# Shaping a nanobody against a VPS9A-like protein

The target is Vacuolar protein sorting-associated protein 9A-like, from Mesangiospermae.

Target sequence: MEGSSPSAPPLAWHHFLDRMRHPSAADLVRSIKSFVVSFSNAAPDPEKDSAAVQEFLANMEAAFRAHTLWAGSSEEELENAGEVIFLYPLQL

Starting nanobody, numbered sequentially along its chain: DVQLVESGGGLVQAGGSLRVSCAASGRTFTIAAMGWFRQAPGKEREFVAAIELLDGNTYYADSVKGRFTISRDSAKNTVYLQMNSLKPEDTAVYYCAADTNYFGFDYGDESTYKYWGQGTQVTVSS

Predicted complex (target, then binder):
């Protein structure tokens, strides 16, 4: 993992975002935004929130892996996508 | 987890109306969508309706379109099924289900839903 600034997304995120703007990814984007909104509205609970976030990230990775736009992506790329999405949710 | 409790079932005359409710508790922020299924005696459980909790998009089985309406409360932890123009063939146990996957988009498929209620009986007499 490169040491990118939290205030600016890394270049790899811009390429990832471009694929997410494709119409065939619309359901994926909607689901991600839905979770982020629901999570943000819930009362904080660090231990239980971590479990919910990890479950969501696992489901998201499986969905990206199954999607043609992300065919052939490495395990590292898909894991990094989860981290970046929660750092930069407003860019969706 | 999530717990689901149905209520509002009962006996109603054909042509009548009934509303069933499903209250979700526990980690309700993890729920992406909620649905209703029903099972008549001797038959397989079948899809009735579903609603996406954030956006409010609704989905219906053909057999209930125009007669049944799914809705949610403002807190998005309770869903309702308003059943109008009831027929004897609507007699069934009605089950509430919750989808916490966010990426299972076939709401008519039981495998989309991780959590299930115990069911509430709806009986439509002729």
């Amino acid at each position: 993992m490169e040491g990118s600034s939290p205030s600016a997304p890394p270049l790899a995120w811009h390429h990832f975002l471009d694929r997410m703007r494709h119409p065939s990814a619309a359901d994926l984007v909607r689901s991600i935004k839905s979770f982020v909104v629901s999570f943000s509205n819930a009362a904080p609970d660090p231990e239980k929130d971590s479990a919910a976030v990890q479950e969501f990230l696992a489901n998201m990775e499986a969905a990206f892996r199954a999607h043609t736009l992300w065919a052939g992506s490495s395990e590292e790329e898909l894991e990094n996508a989860g981290e970046v999405i929660f750092l930069y949710p407003l860019q969706l | 987890d999530v717990q689901l409790v149905e209520s509002g079932g009962g006996l109603v005359q054909a042509g009548g109306s009934l509303r069933v409710s499903c209250a979700a508790s526990g980690r309700t922020f993890t729920i992406a969508a909620m649905g209703w299924f029903r099972q008549a005696p001797g038959k397989e459980r079948e899809f009735v309706a579903a609603i996406e909790l954030l956006d409010g998009n609704t989905y219906y089985a053909d057999s209930v379109k125009g007669r049944f309406t799914i809705s949610r409360d403002s807190a998005k932890n309770t869903v309702y099924l308003q059943m109008n123009s009831l027929k004897p063939e609507d007699t069934a146990v009605y089950y509430c289900a919750a989808d916490t996957n966010y990426f299972g988009f076939d709401y008519g498929d039981e495998s989309t839903y991780k959590y299930w209620g115990q069911g509430t009986q709806v009986t439509v007499s002729s």

Every structure and outcome here is a computational prediction about the binding interface, not a measurement.

## The aromatic contacts and their neighbors

Problem: What do L54I and F103Y do to the nanobody? Its L54 touches target S34 and V37, while its F103 nestles among target L28, S31, I32, F56, N59, M60 and A63.

Solution: Predicted affinity decreases sharply, and the model finds no reliable pose. Tyrosine's hydroxyl may fit poorly in this largely hydrophobic pocket, though I54 could also be responsible.

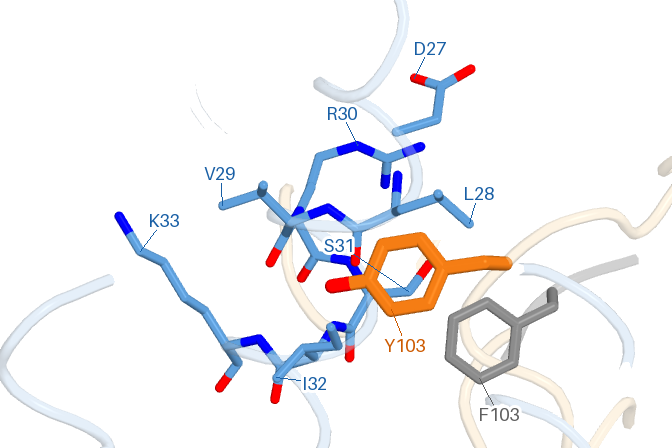
F103Y overlaid on the earlier pose near target L28, S31 and I32, with the old side chain gray, the new one orange and target residues blue. Dashes in these pictures mark polar contacts in a single prediction; the description keeps to bonds found in a majority of the models.

Problem: How do F29W and K114H fare? Binder F29 rests against target F39, A42 and A52, and binder K114 forms a salt bridge with target E55.

Solution: They bring a large predicted loss, with no dependable placement. Tryptophan may be too bulky, and mostly neutral histidine is a poor substitute in a salt bridge.

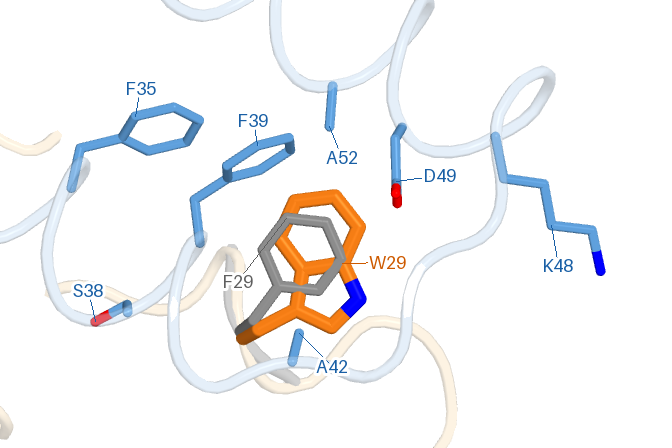
F29W overlaid on the earlier pose near target F39, A42 and A52.

Problem: What about F103H with F105L? Binder F103 fills the pocket, and binder F105 lies against target D27 and S31.

Solution: The variant is far less likely to bind, by the model, and its pose is uncertain. Burying a polar ring beside target L28 and I32 is plausibly costly.

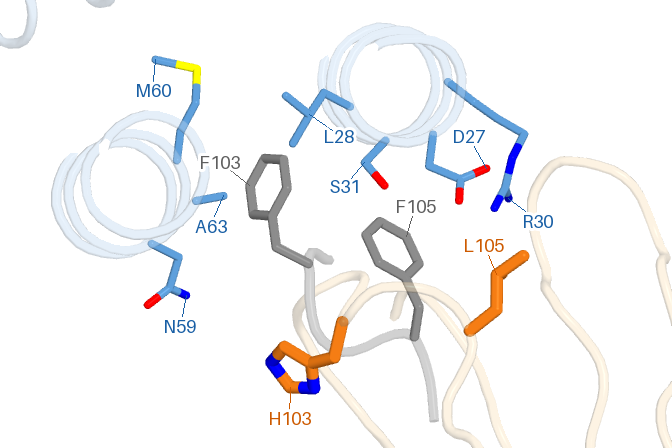
F103H and F105L overlaid on the earlier pose near target D27, L28, S31 and M60.

Problem: Next come L54Q and Y102W. Binder L54 touches target S34 and V37, while binder Y102 contacts target S31, S34, F35 and F56. What happens?

Solution: Predicted affinity increases, and this becomes the running best. Q54 hydrogen-bonds to target S38, and W102 reaches S38 while keeping its backbone hydrogen bond to S31. A polar amide and a broader ring may both suit this serine-lined helix.

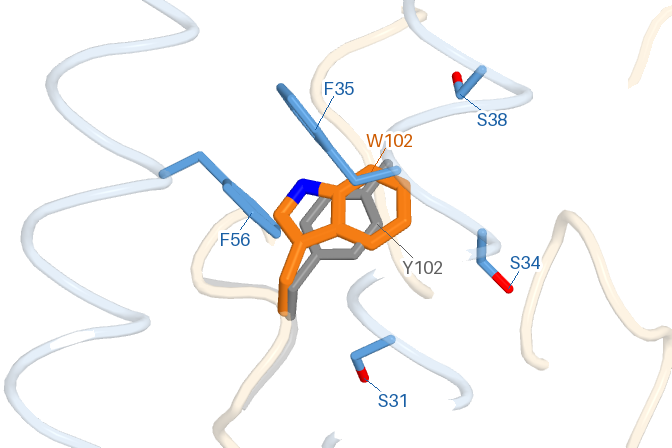
Y102W beside target S31, S34, F35, S38 and F56.

## Along the target's helices

Problem: Where do R27E and W102M take the running best? Binder R27 hydrogen-bonds to the backbone of target K48, and binder W102 covers target S34, F35, S38 and F56.

Solution: The predicted loss is large, and no clear pose emerges. Glutamate cannot donate arginine's hydrogen bond, and methionine lacks a flat face for the target's rings, so either could be at fault.

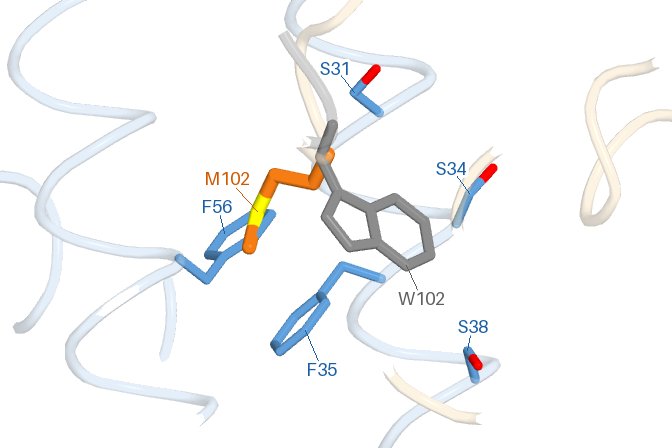
W102M overlaid on the earlier pose near target S34, F35 and F56.

Problem: What if R27E comes with F103N instead? The old binder residues contact target K48 and the pocket around target I32, respectively.

Solution: Predicted affinity falls steeply, leaving the placement unresolved. Small, polar asparagine probably underfills the pocket, although R27E confounds the comparison.

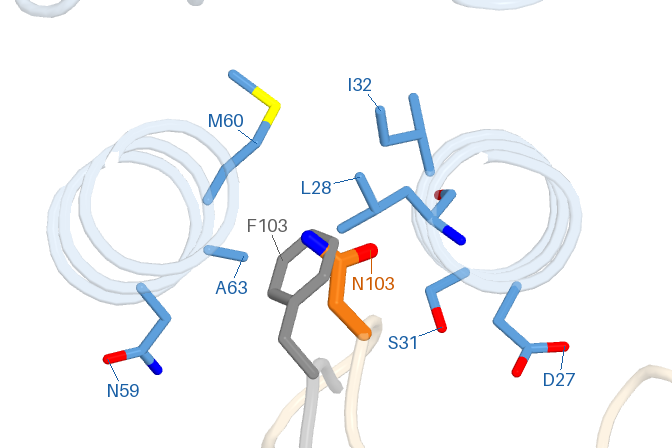
F103N overlaid on the earlier pose near target L28, I32 and M60.

Problem: What follows from E52D and Q54I? Binder E52 makes a salt bridge with target R30, and binder Q54 hydrogen-bonds to target S38.

Solution: By the model, binding is much less likely, with no trustworthy pose. Aspartate has a shorter reach, and isoleucine's side chain cannot hydrogen-bond. The earlier leucine could not either, so isoleucine's branching may matter too.

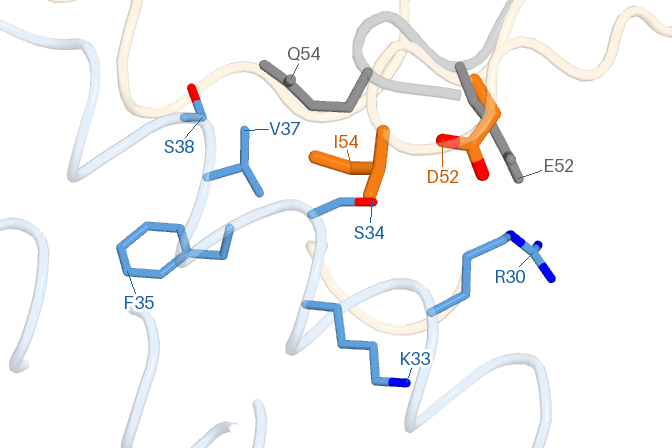
Q54I and E52D overlaid on the earlier pose near target R30, S34 and S38.

Problem: How does the design respond to F29V and N101G? Binder F29 meets target F39, A42 and A52, while binder N101 sits against target N59.

Solution: A large predicted loss follows, without a settled pose. Valine covers less surface, and glycine may loosen the CDR3 loop that carries W102 and F103.

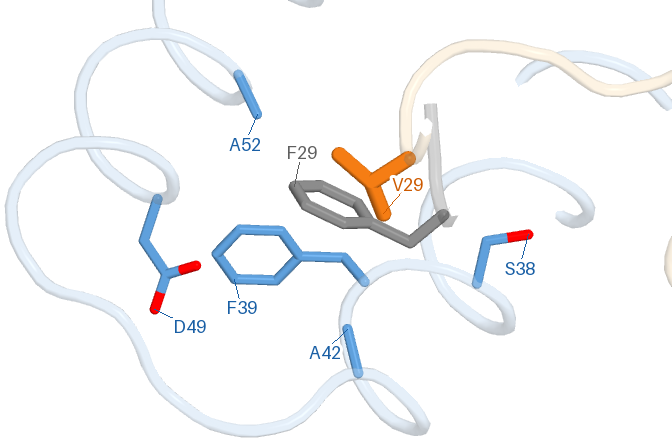
F29V near target F39, A42 and A52.

Problem: What comes of D55E and W102Y? Binder D55 pairs with target R30 and hydrogen-bonds to S34, and binder W102 spans target S34, F35, S38 and F56.

Solution: Predicted affinity is about unchanged, so the running best stays. E55 loses the salt bridge and Y102 no longer reaches target S38, but binder R27 gains a salt bridge to target D49. Either ring seems workable at 102.

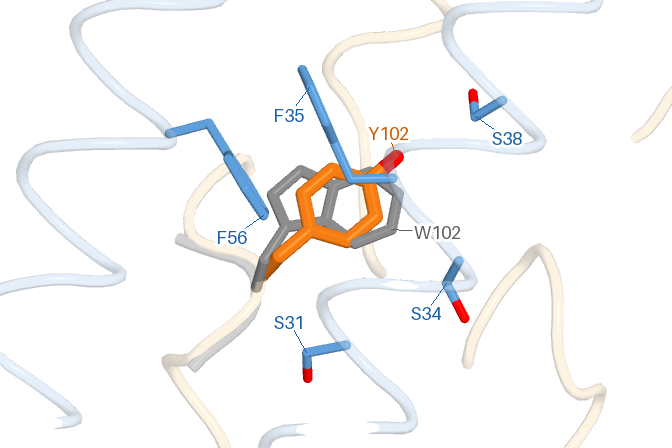
W102Y beside target S34, F35, S38 and F56.

## The F39 patch and the flanking contacts

Problem: What is the effect of F29I and F105I? Binder F29 lies on the target's F39 patch with a backbone hydrogen bond to S38, and binder F105 touches target D27.

Solution: Predicted affinity decreases. I29 keeps the packing but loses the hydrogen bond, and I105 makes no lasting contact. Binder R27 and N101 also lose hydrogen bonds, suggesting that the loops sit less snugly.

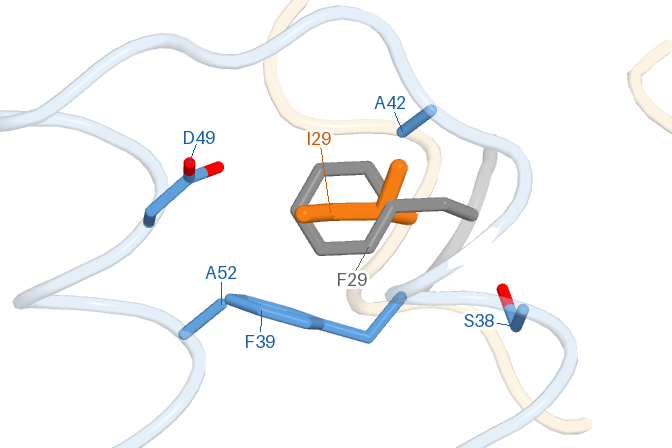
F29I near target S38, F39, A42 and A52.

Problem: Binder D55 engages target R30 and S34, while binder T100 only grazes target N59. What do D55L and T100Q do?

Solution: The model rates binding far less likely and cannot place the nanobody reliably. Leucine gives up both polar interactions, and glutamine may crowd CDR3.

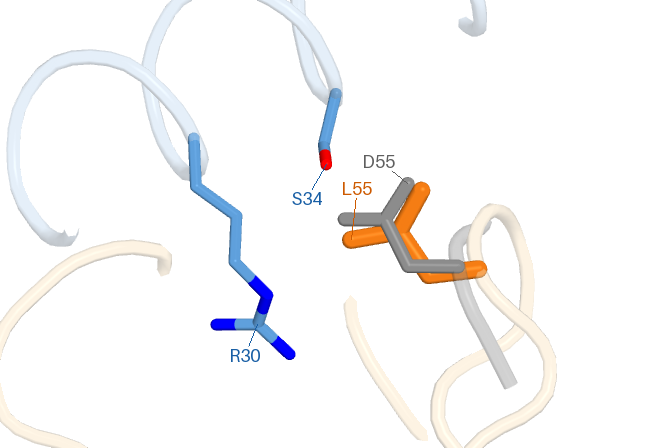
D55L near target R30 and S34.

Problem: And R27K with Y59F? Binder R27 contacts target K48 and its backbone, and binder Y59 just brushes target R30.

Solution: This step gives a large predicted loss and an uncertain pose. Arginine's hydrogen-bonding geometry may matter beyond its charge, but the old contacts do little to explain so big a drop.

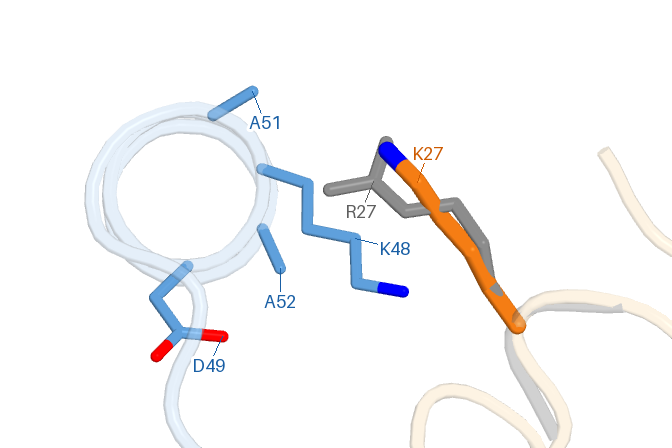
R27K overlaid on the earlier pose near target K48, D49 and A52.

Problem: How do Q54I and W102I compare with the running best? Binder Q54 touches target S34 and S38, and binder W102 lies against target F35 and F56.

Solution: Predicted affinity drops heavily, with no convincing pose. Isoleucine may be a poor stand-in for a ring at 102, though every variant with I54 also fares badly.

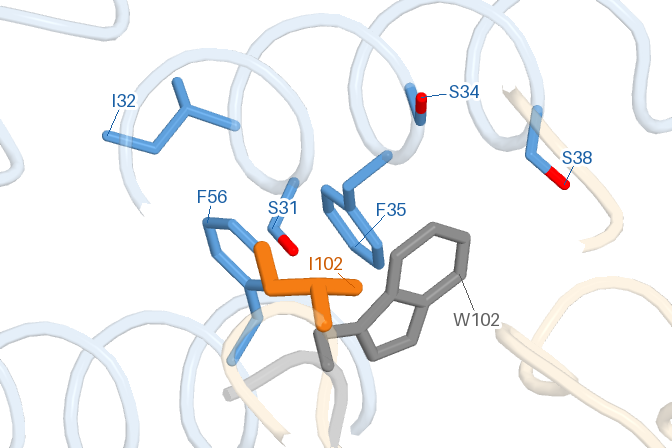
W102I overlaid on the earlier pose near target S34, F35 and F56.

Problem: What changes with F29R and N101K? Binder F29 contacts target F39, A42 and A52, and binder N101 rests on target N59.

Solution: The result is a large predicted loss, even though R29 gains a salt bridge to target D49 and hydrogen bonds to the A42 and A43 backbone. R29 no longer touches target A52, and K101 stops packing against N59. The new polar bonds may not repay the lost packing and the cost of shedding water.

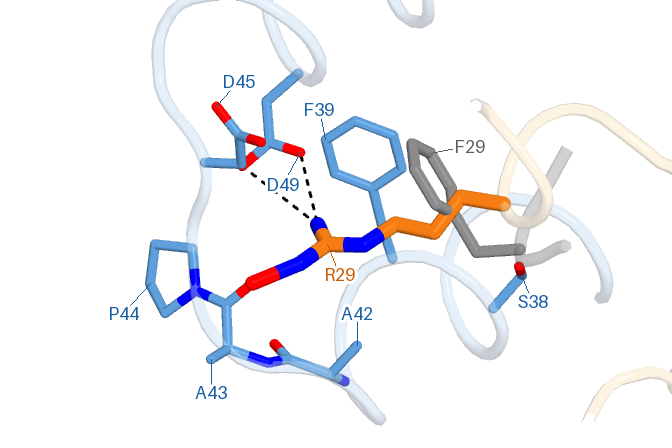
F29R beside target F39, A42, A43 and D49.

## The charged rim

Problem: Binder E52 forms a salt bridge with target R30, and binder F105 touches target D27. What do E52R and F105T bring?

Solution: They bring a predicted gain and a new running best. Local contacts do not explain it, since R52 sits near the like-charged target R30 and T105 has no steady partner. A shifted pose may help: binder D1 and R27 gain salt bridges to target K48 and D49, respectively, and binder F29 reaches target F35.

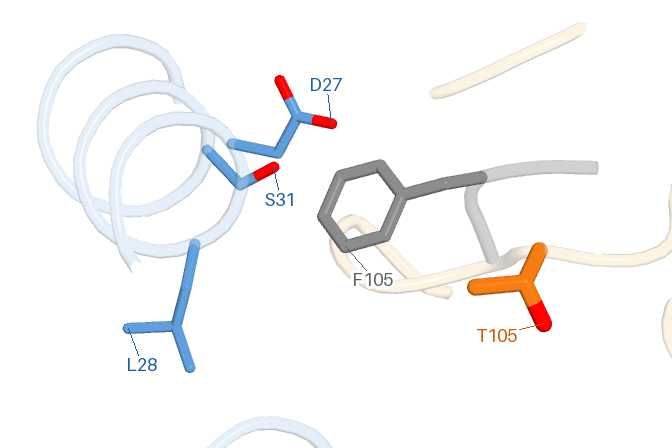
F105T near target D27, L28 and S31.

Problem: Where do F29Y and T30Q lead? Binder F29 contacts target F35, S38, F39, A42 and A52, while binder T30 scarcely reaches A52.

Solution: The variant is more likely to bind, by the model, and becomes the running best. Y29 keeps the ring's packing and hydrogen-bonds to target D49, while Q30 settles against target A52. Binder R52 also gains a salt bridge to target D27. Tyrosine probably suits a hydrophobic patch with an acidic edge, though the credit cannot be divided.

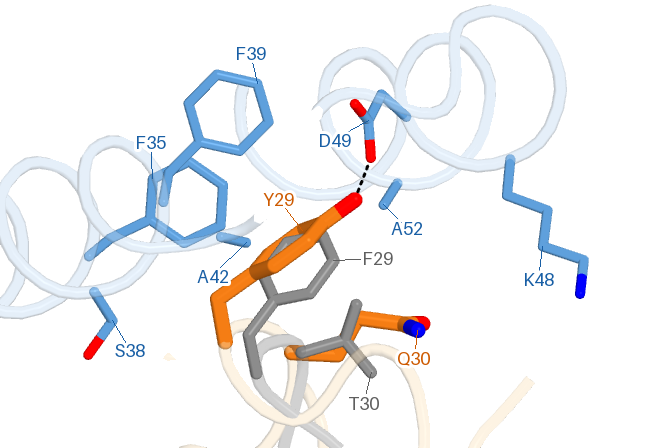
F29Y and T30Q beside target F35, F39, D49 and A52.

Problem: What happens with R27T and F103V? Binder R27 now engages target A43, K48 and D49, and binder F103 still occupies its pocket.

Solution: Predicted affinity decreases greatly, and the pose is no longer dependable. Threonine cannot form the salt bridge, and valine probably leaves much of the pocket empty.

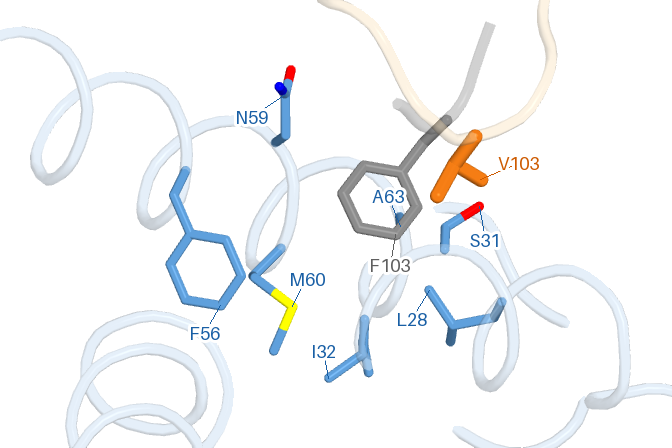
F103V near target L28, I32, F56 and M60.

Problem: Binder R52 pairs with target D27 but lies near target R30, and binder D55 sits close to the like-charged D27. How do R52L and D55E fare?

Solution: Binding is less likely, by the model. E55 touches target R30 and hydrogen-bonds to S34, but L52 holds no stable contact. Since D55E appeared earlier in a neutral step, losing R52's salt bridge is the likelier cause.

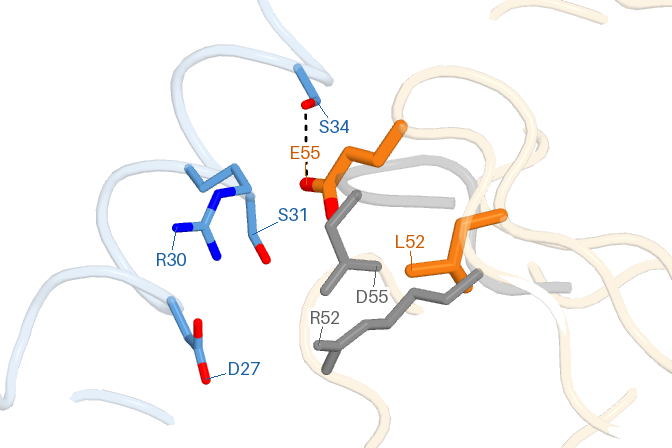
D55E and R52L near target D27, R30 and S34.

Problem: What do T100S and N101H do? Binder T100 hydrogen-bonds to target E55, and binder N101 lies against target N59.

Solution: The outcome is a predicted loss. S100 keeps the hydrogen bond, but H101 hardly reaches target N59, so looser packing is a possible reason.

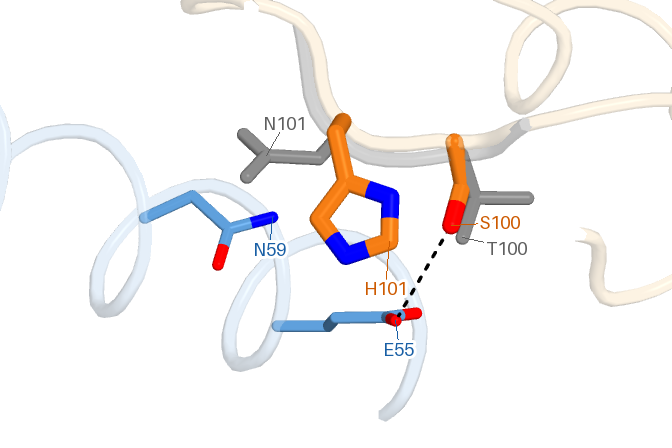
T100S and N101H beside target E55 and N59.

## The whole interface

The overall best design carries L54Q, Y102W, E52R, F105T, F29Y and T30Q. It has a confidently modelled interface and a large predicted gain over the start.

Final nanobody: DVQLVESGGGLVQAGGSLRVSCAASGRTYQIAAMGWFRQAPGKEREFVAAIRLQDGNTYYADSVKGRFTISRDSAKNTVYLQMNSLKPEDTAVYYCAADTNWFGTDYGDESTYKYWGQGTQVTVSS

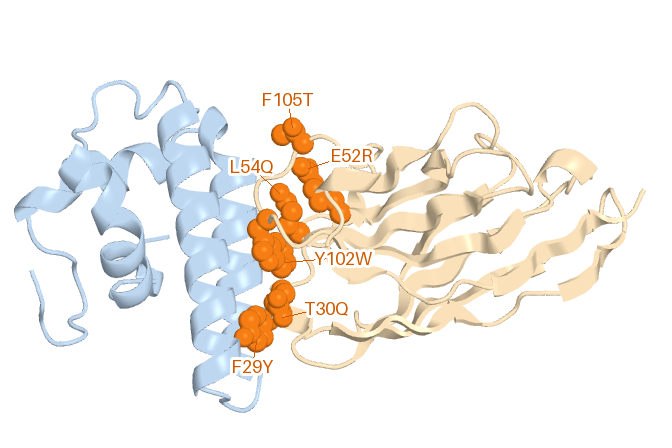
The final complex, with the target pale blue, the binder pale orange and side chains that differ from the start as orange spheres.

Because replacements come in pairs, single-position preferences remain inferences. The predictions favor three aromatic anchors on the binder: phenylalanine at 103 in the pocket lined by target L28, I32, F56 and M60; tryptophan or tyrosine at 102 against target F35 and F56; and tyrosine or phenylalanine at 29 on target F39, with tyrosine also reaching D49.

Around these, the model favors binder R27 by target D49, R52 by target D27 and K114 by target E55. It also favors glutamines at binder 30 and 54, an acidic residue at 55, and retaining T100 and N101. Position 105 appears not to need a ring.

The predictions argue against replacing F103, putting non-aromatic side chains at 29 or 102, using isoleucine at 54, or giving up R27.